Student: Which surface of the target does this nanobody cover?

Tutor: The target is a DUF4440 domain-containing protein from Acinetobacter, and the covered patch consists mostly of strands and neighbouring loops. Nothing here has been made or tested; structures and binding outcomes alike are computed.

Student: Here is the target sequence: MNKELIEQFEQSRFQALLDQDYELFKHLCDPDLTYVHSSGKVDNLNQYFEKLQNNYYEYLKIDYKINKVQIFDELVLVYAHFNAELLIQKQPATLNNLILAVLKRNGDELKLLASQPTPIK

And here is the starting nanobody: QVQLVESGGRLVQTGGSLRLSCAASGDLSSINAMGWFRQAPGKEREFVAAIFLRSGSTYYADSVAGRFTISRDNAKNTVALQMNSLKPEDTAIYYCAALRNPDDDNVLAYWGQGTQVTVSS

The two are predicted to dock like this:
Amino acid sequence: MNKELIEQFEQSRFQALLDQDYELFKHLCDPDLTYVHSSGKVDNLNQYFEKLQNNYYEYLKIDYKINKVQIFDELVLVYAHFNAELLIQKQPATLNNLILAVLKRNGDELKLLASQPTPIK
Amino acid sequence: QVQLVESGGRLVQTGGSLRLSCAASGDLSSINAMGWFRQAPGKEREFVAAIFLRSGSTYYADSVAGRFTISRDNAKNTVALQMNSLKPEDTAIYYCAALRNPDDDNVLAYWGQGTQVTVSS
Repeated sequence: MNKELIEQFEQSRFQALLDQDYELFKHLCDPDLTYVHSSGKVDNLNQYFEKLQNNYYEYLKIDYKINKVQIFDELVLVYAHFNAELLIQKQPATLNNLILAVLKRNGDELKLLASQPTPIK
Repeated sequence: QVQLVESGGRLVQTGGSLRLSCAASGDLSSINAMGWFRQAPGKEREFVAAIFLRSGSTYYADSVAGRFTISRDNAKNTVALQMNSLKPEDTAIYYCAALRNPDDDNVLAYWGQGTQVTVSS
């Protein structure tokens, strides 16, 4: 496991959102995903996937800069700055967050297990 | 606390062009984007175009992409919608909107009173 594989995984999951390839996005997630939104709402994988499939969220632009990575036997912690422009329920919105992403390891295979934002004001 | 006034709606022929304008006043400090929505008779209000005020990025509904252009003027309090290659299905009341970030439960927007656009055969 190295930093380049982690960067490629993160790029892939965001590109899946931008391409609206939600089957790929779901495949890149662990079945036990916990996804926290900036609003404080928490989705599991099926809840977030259904929102994506129904265009509740439509990502238009994502800028993601990884600041720090911590690699453990079963987990990777990614600390990043996340900026996005999107539609939420067909309304334009912006996100400007510091993100902790938790990736589950199976060898060199990664799955998104959790995402926790802190909005920057 | 935000007031929006649309202008420019009128009757035009298929293939014609029209420019809508929206003047915004009041406290704009919480507004992330401005945009245009439309509502045809018997249909729900739908997104047309948005401009994100900080980045200047623009986004369009698929039905109008390549035909409509949203812009803001140098004063920053006026947005315009240039509408080219108009079709009868573009007939609607066009609403200007000033948009805060919606949360998962609510959309926070200020709306104008609307301006009628009618495209004849």

Numbering runs sequentially along each chain, with no antibody scheme. We begin with N32L+V107L. Binder Asn32 in CDR1 grazes target Thr94, and Val107 in CDR3 rests against target Gln91. Is this variant an improvement over the starting design?

Tutor: No, it's a predicted step backward, so the starting design remains the current lead. No reliable pose emerges to explain why, and neither mutation can be blamed alone.

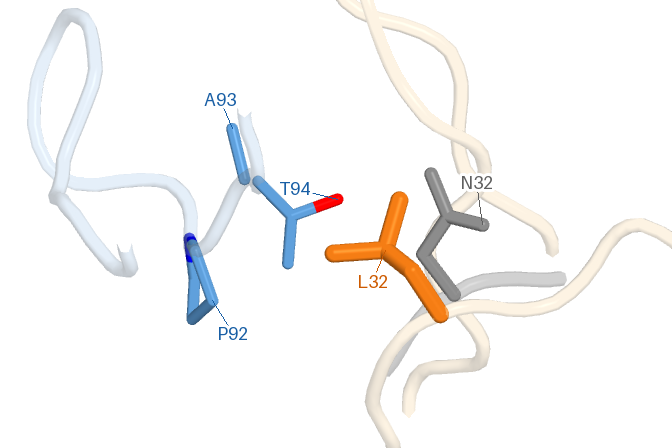
N32L near target Pro92, Ala93 and Thr94, with the old side chain gray, the new one orange and the target's residues blue. In every panel, a dashed line is a polar contact in that particular model; the description keeps to bonds found in a majority of the models.

Student: In F52A+N101L, binder Phe52 in CDR2 starts out lying across target Glu85, Pro92, Ala93 and Thr94. Asn101 in CDR3 touches Thr94 and hydrogen-bonds to its side chain and backbone. Briefly, what does the pair do to binding?

Tutor: Impairs it, by prediction, and leaves the pose uncertain. Alanine lacks the broad ring and leucine's side chain cannot hydrogen-bond, so either loss could matter.

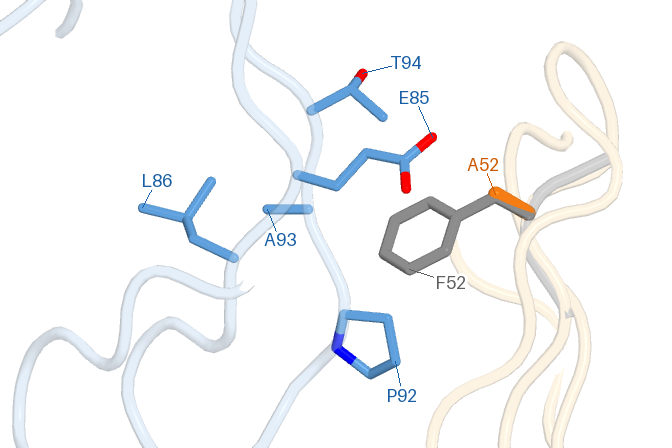
F52A laid onto the earlier design's pose, beside target Glu85, Pro92, Ala93 and Thr94.

Student: F52H+D103N changes that same ring, plus Asp103 in CDR3, which only brushes target Ser39. Might this variant be expected to bind more poorly?

Tutor: Yes, poorer binding is expected. Its contacts can't be assigned with confidence. Histidine's smaller, more polar ring may cover the patch less well, though D103N could contribute.

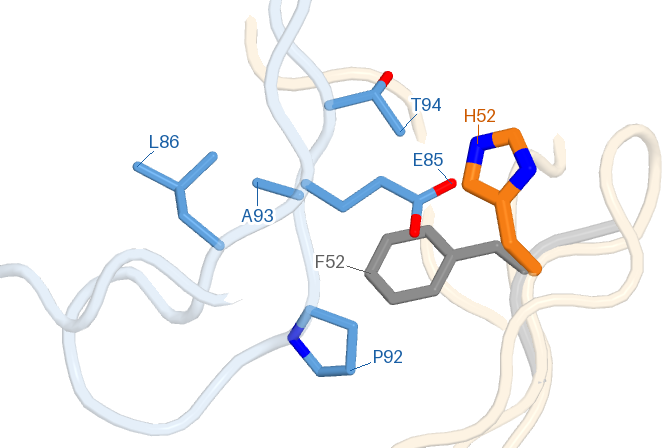
F52H laid onto the earlier design's pose, near target Glu85, Pro92, Ala93 and Thr94.

Student: F52R+D104W replaces the ring along with binder Asp104, which hydrogen-bonds to target Ser39 and Tyr57, touches Lys41, and bonds to Tyr56 through its own backbone. True or false: this no longer binds as well as the current lead.

Tutor: True, it is predicted to bind less well. There is no dependable pose, but bulky tryptophan would probably struggle to reproduce aspartate's polar contacts, and arginine may carry its own cost.

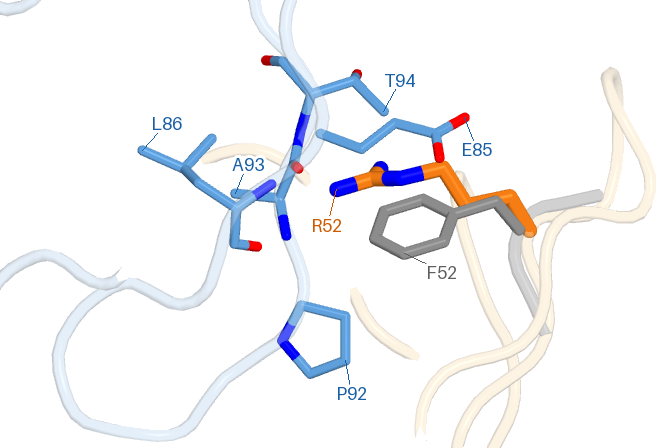
F52R from the paired variant, laid onto the earlier pose with target Glu85, Pro92 and Thr94.

Student: What's the verdict on F52R alone, replacing just the ring that lies over target Glu85 and Pro92?

Tutor: Unfavourable, with weaker predicted binding and an unsettled pose. One might expect a salt bridge to Glu85, but that possibility apparently doesn't make up for losing a flat, nonpolar face.

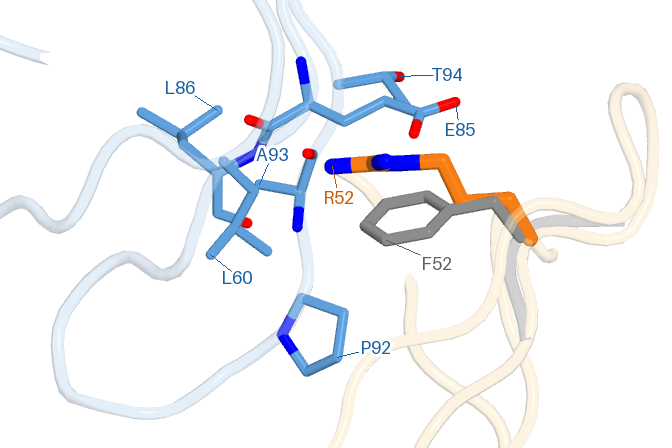
F52R laid onto the earlier pose, among target Leu60, Glu85, Pro92 and Thr94.

Student: F52N puts a small amide in place of that ring. Is it an improvement over the current lead?

Tutor: No, it's modelled as a step backward, with no trustworthy placement. Asparagine is probably too short and polar to cover the same surface.

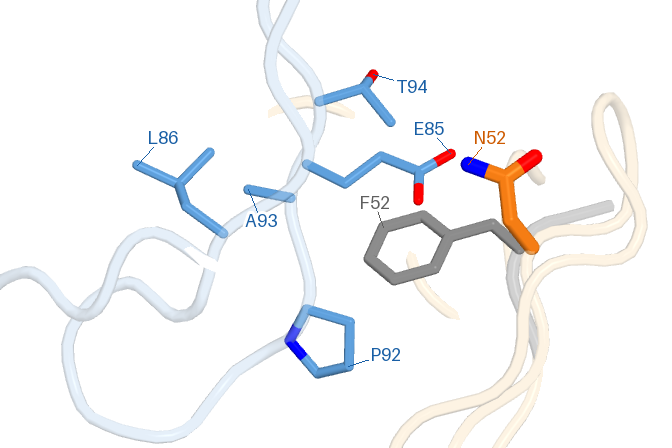
F52N laid onto the earlier pose, with target Glu85, Pro92, Ala93 and Thr94.

Student: F52M+D105Q swaps the ring for methionine and changes binder Asp105, which forms a salt bridge with target Lys41. In brief, the effect on binding?

Tutor: The prediction is that it suffers. The geometry is unclear, but flexible methionine may imitate a rigid ring poorly, and neutral glutamine cannot keep a salt bridge. Their effects can't be separated.

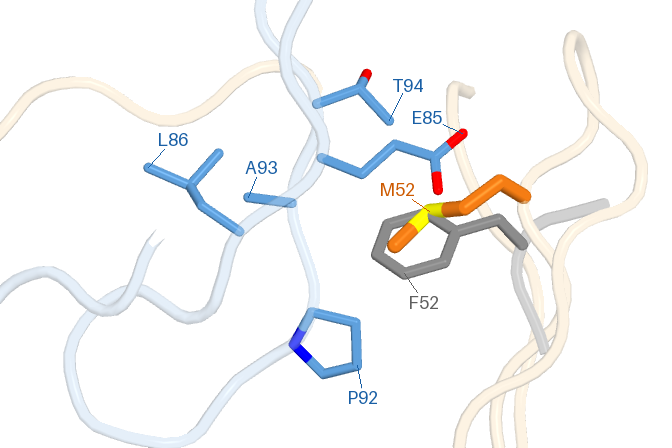
F52M beside target Glu85, Pro92, Ala93 and Thr94.

Student: L99I alters binder Leu99 in CDR3, which sits against target Pro92. Should we expect poorer binding?

Tutor: No; predicted binding is similar, and the current lead stays. The pose is uncertain, though trading one nonpolar side chain for another of equal size plausibly changes little.

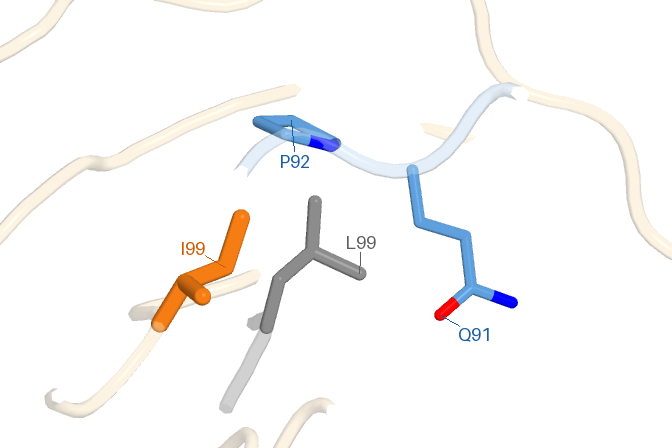
L99I beside target Gln91 and Pro92.

Student: L99R replaces that leucine on Pro92 with a long, charged side chain. True or false: the binder no longer holds the target as well.

Tutor: False; it is predicted to bind better, and L99R becomes the current lead. Arg99 trades the Pro92 contact for a hydrogen bond to target Gln91, so its reach may help. Elsewhere, binder Asp103 settles against target Ser38 and Ser39, and Asp104 gains a hydrogen bond to target His37. Binder Asn101 keeps only its bond to the backbone of Thr94 among its contacts with that residue, and Pro102 leaves target Ala93. The gain may therefore reflect a wider adjustment of CDR3.

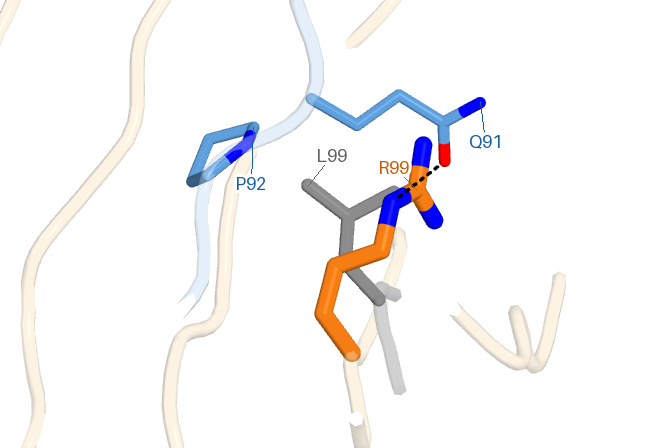
L99R beside target Gln91 and Pro92.

Student: Now R99F+N101T. Binder Arg99 has that bond to Gln91, while Asn101 touches target Ala93 and bonds to the Thr94 backbone. What's the verdict?

Tutor: Favourable: predicted binding improves greatly, and both mutations are carried forward. Phe99 lies against target Gln91 and Pro92. Thr101 keeps the backbone hydrogen bond and fits against both Ala93 and Thr94, while binder Asp104 adds contact with target Ser38. Closer packing along this strand is a likely reason, though neither mutation can take the credit alone.

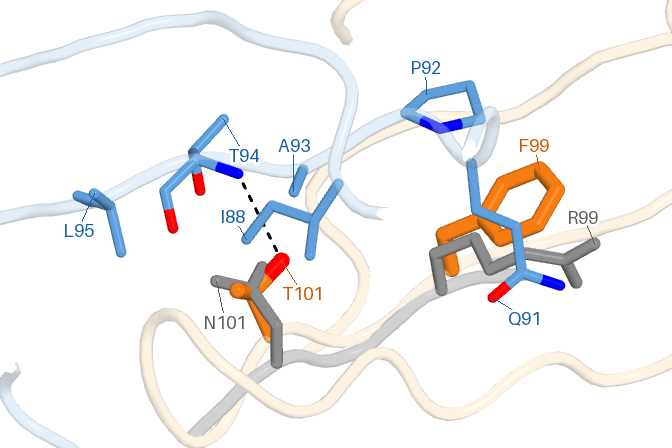
R99F+N101T with target Ile88 and the stretch from Gln91 to Leu95.

Student: D103G removes the binder side chain resting on target Ser38 and Ser39. Does it improve on the current lead?

Tutor: No, it's predicted to be on par, so it isn't kept. Gly103 only skims those serines and target Ile88. Binder Asp104 loses backbone-mediated bonds with target Ser39 and Tyr57, and Asp105 loses its packing against Ser39. Those contacts seem dispensable, or something offsets their loss.

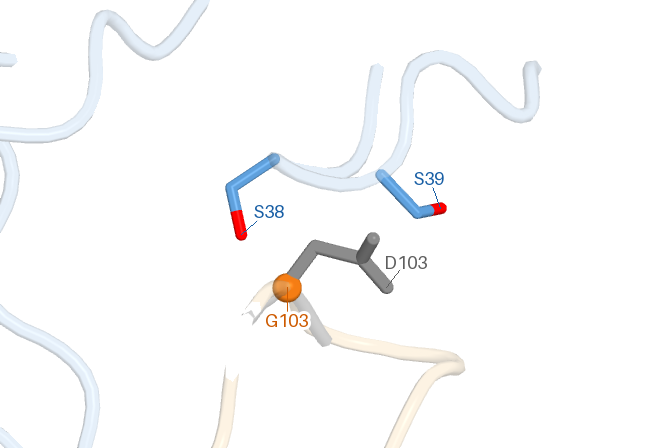
D103G beside target Ser38 and Ser39.

Student: T101L+D103G combines that removal with a change to binder Thr101, which touches target Ala93 and Thr94 and bonds to the latter's backbone. Briefly, what happens to binding?

Tutor: It is severely impaired in the prediction. Leu101 still touches Thr94 but loses Ala93 and the hydrogen bond, and Gly103 makes no lasting contact. Binder Phe52 also loses Ala93, and Asp104 gives up contacts with target His37 and Ser38. Since D103G alone is neutral, T101L is the likely cause, perhaps because leucine is bulkier and has no polar group.

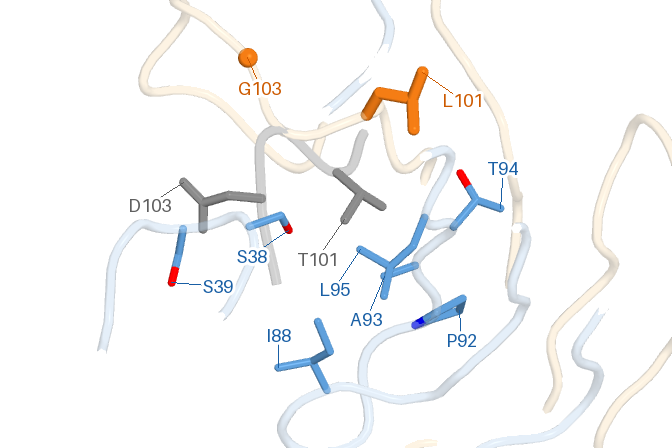
T101L+D103G with target Ser38, Ser39, Ala93 and Thr94.

Student: V107G strips binder Val107, which now nestles against target Ile88 and Gln91. Might this variant bind more poorly?

Tutor: Yes, far poorer binding is expected. Gly107 scarcely reaches Gln91. Other contacts go too: binder Phe52 with target Ala93, Asp103 with Ser39, and binder Ser57's hydrogen bond to Glu85. Valine probably both fills space and steadies the loop, whereas glycine leaves a gap and adds flexibility.

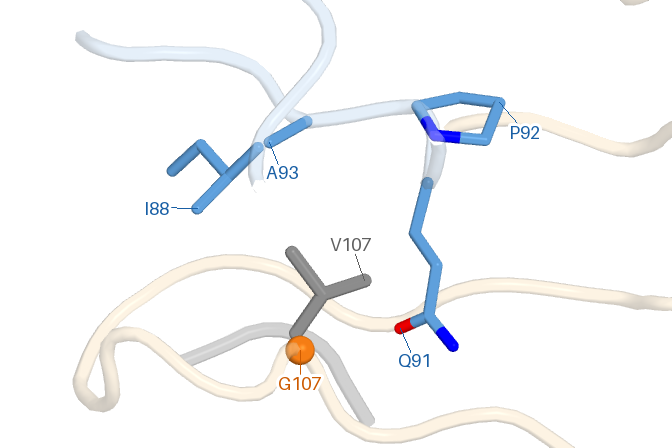
V107G near target Ile88, Gln91, Pro92 and Ala93.

Student: F52N comes up on the current lead, where Phe52 covers target Leu60, Glu85, Pro92, Ala93 and Thr94. True or false: the variant no longer binds as well.

Tutor: True, it binds much less well by prediction, and no clear pose is found. The revised CDR3 apparently cannot compensate for the missing ring.

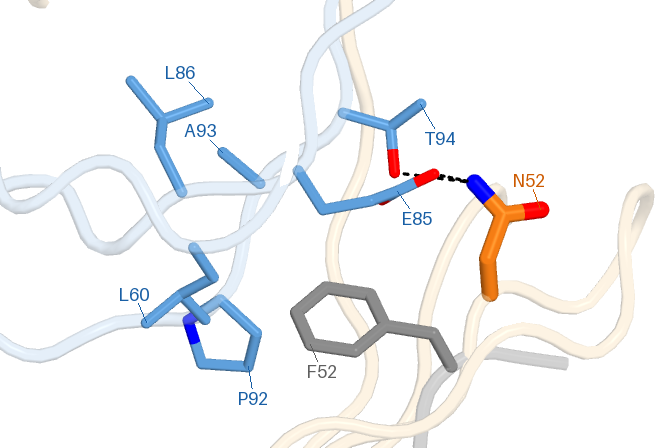
F52N among target Leu60, Glu85, Pro92, Ala93 and Thr94.

Student: A33L+F52Y adds a hydroxyl to that ring and enlarges Ala33 in CDR1, which lightly touches target Pro92. What's the verdict?

Tutor: Unfavourable, with far weaker predicted binding. Without a reliable pose, crowding near Pro92 is only a guess. The leucine, the hydroxyl or both could be responsible.

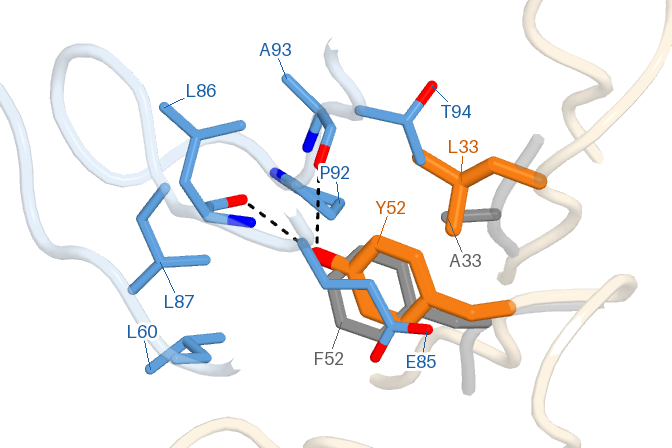
A33L+F52Y near target Leu60, Glu85, Pro92 and Thr94.

Student: P102L+L108E changes two CDR3 residues, neither in steady contact with the target in the current lead. Is it an improvement?

Tutor: Yes, a predicted improvement, and it becomes the current lead. Neither Leu102 nor Glu108 touches the target consistently, so the contacts don't explain it. An effect on loop shape is possible.

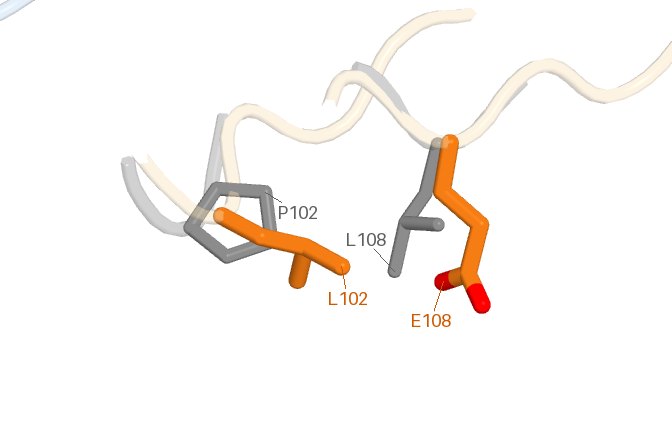
P102L+L108E, with no target residue close enough to be drawn.

Student: In Y59R+D105G, binder Tyr59 in CDR2 starts against target Leu60. Binder Asp105 hydrogen-bonds to target Ser39, Tyr56 and Tyr57 and leans on Ser39 and Lys41. In short, the effect on binding?

Tutor: It is predicted to weaken, so the pair is dropped. Arg59 keeps Leu60 and adds a salt bridge to target Glu58, but Gly105 only grazes target Ser38, Ser39 and Ile88. Binder Asp103 moves from the serines to target Lys121, Asp104 exchanges its His37 bond for a backbone bond with Ser39, and framework Phe47 meets target Leu87. Losing Asp105's hydrogen bonds may outweigh those gains, although neither mutation is seen alone.

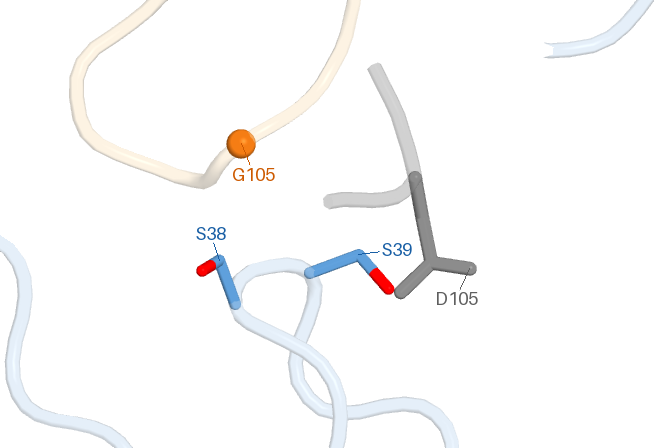
D105G beside target Ser38 and Ser39, with the old binder laid onto the new pose.

Student: Which design comes out best overall?

Tutor: The one carrying L99F+N101T+P102L+L108E relative to the start. It is predicted to bind far better, with a confidently modelled interface. Its sequence is: QVQLVESGGRLVQTGGSLRLSCAASGDLSSINAMGWFRQAPGKEREFVAAIFLRSGSTYYADSVAGRFTISRDNAKNTVALQMNSLKPEDTAIYYCAAFRTLDDDNVEAYWGQGTQVTVSS

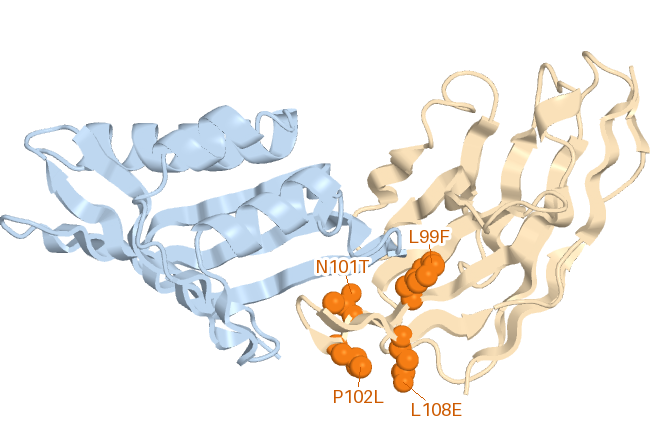
The whole final complex, with the target pale blue, the binder pale orange and side chains that differ from the start as orange spheres.

Student: So what does this target want from a binder?

Tutor: The predictions favour close packing around the target stretch from Gln91 to Thr94. That means phenylalanine at binder position 52 and valine at 107, beside target Ile88 and Gln91. Position 99 seems to benefit from reaching Gln91, and does best as phenylalanine paired with Thr101, a small polar residue bonded to the target's Thr94 backbone.

Around that core, the favoured design supplies polar partners. Binder Ser55 and Ser57 hydrogen-bond to target Glu85, while Asp104 and Asp105 engage target His37, Ser38, Ser39, Tyr56 and Tyr57. Binder position 103 tolerates glycine, and Leu102 with Glu108 is favoured for unclear reasons.

The predictions argue against replacing Phe52, at least with arginine or asparagine, and against leucine at 101 or glycine at 107. They also caution against giving up the aspartates at 104 and 105, though that evidence comes only from paired mutations.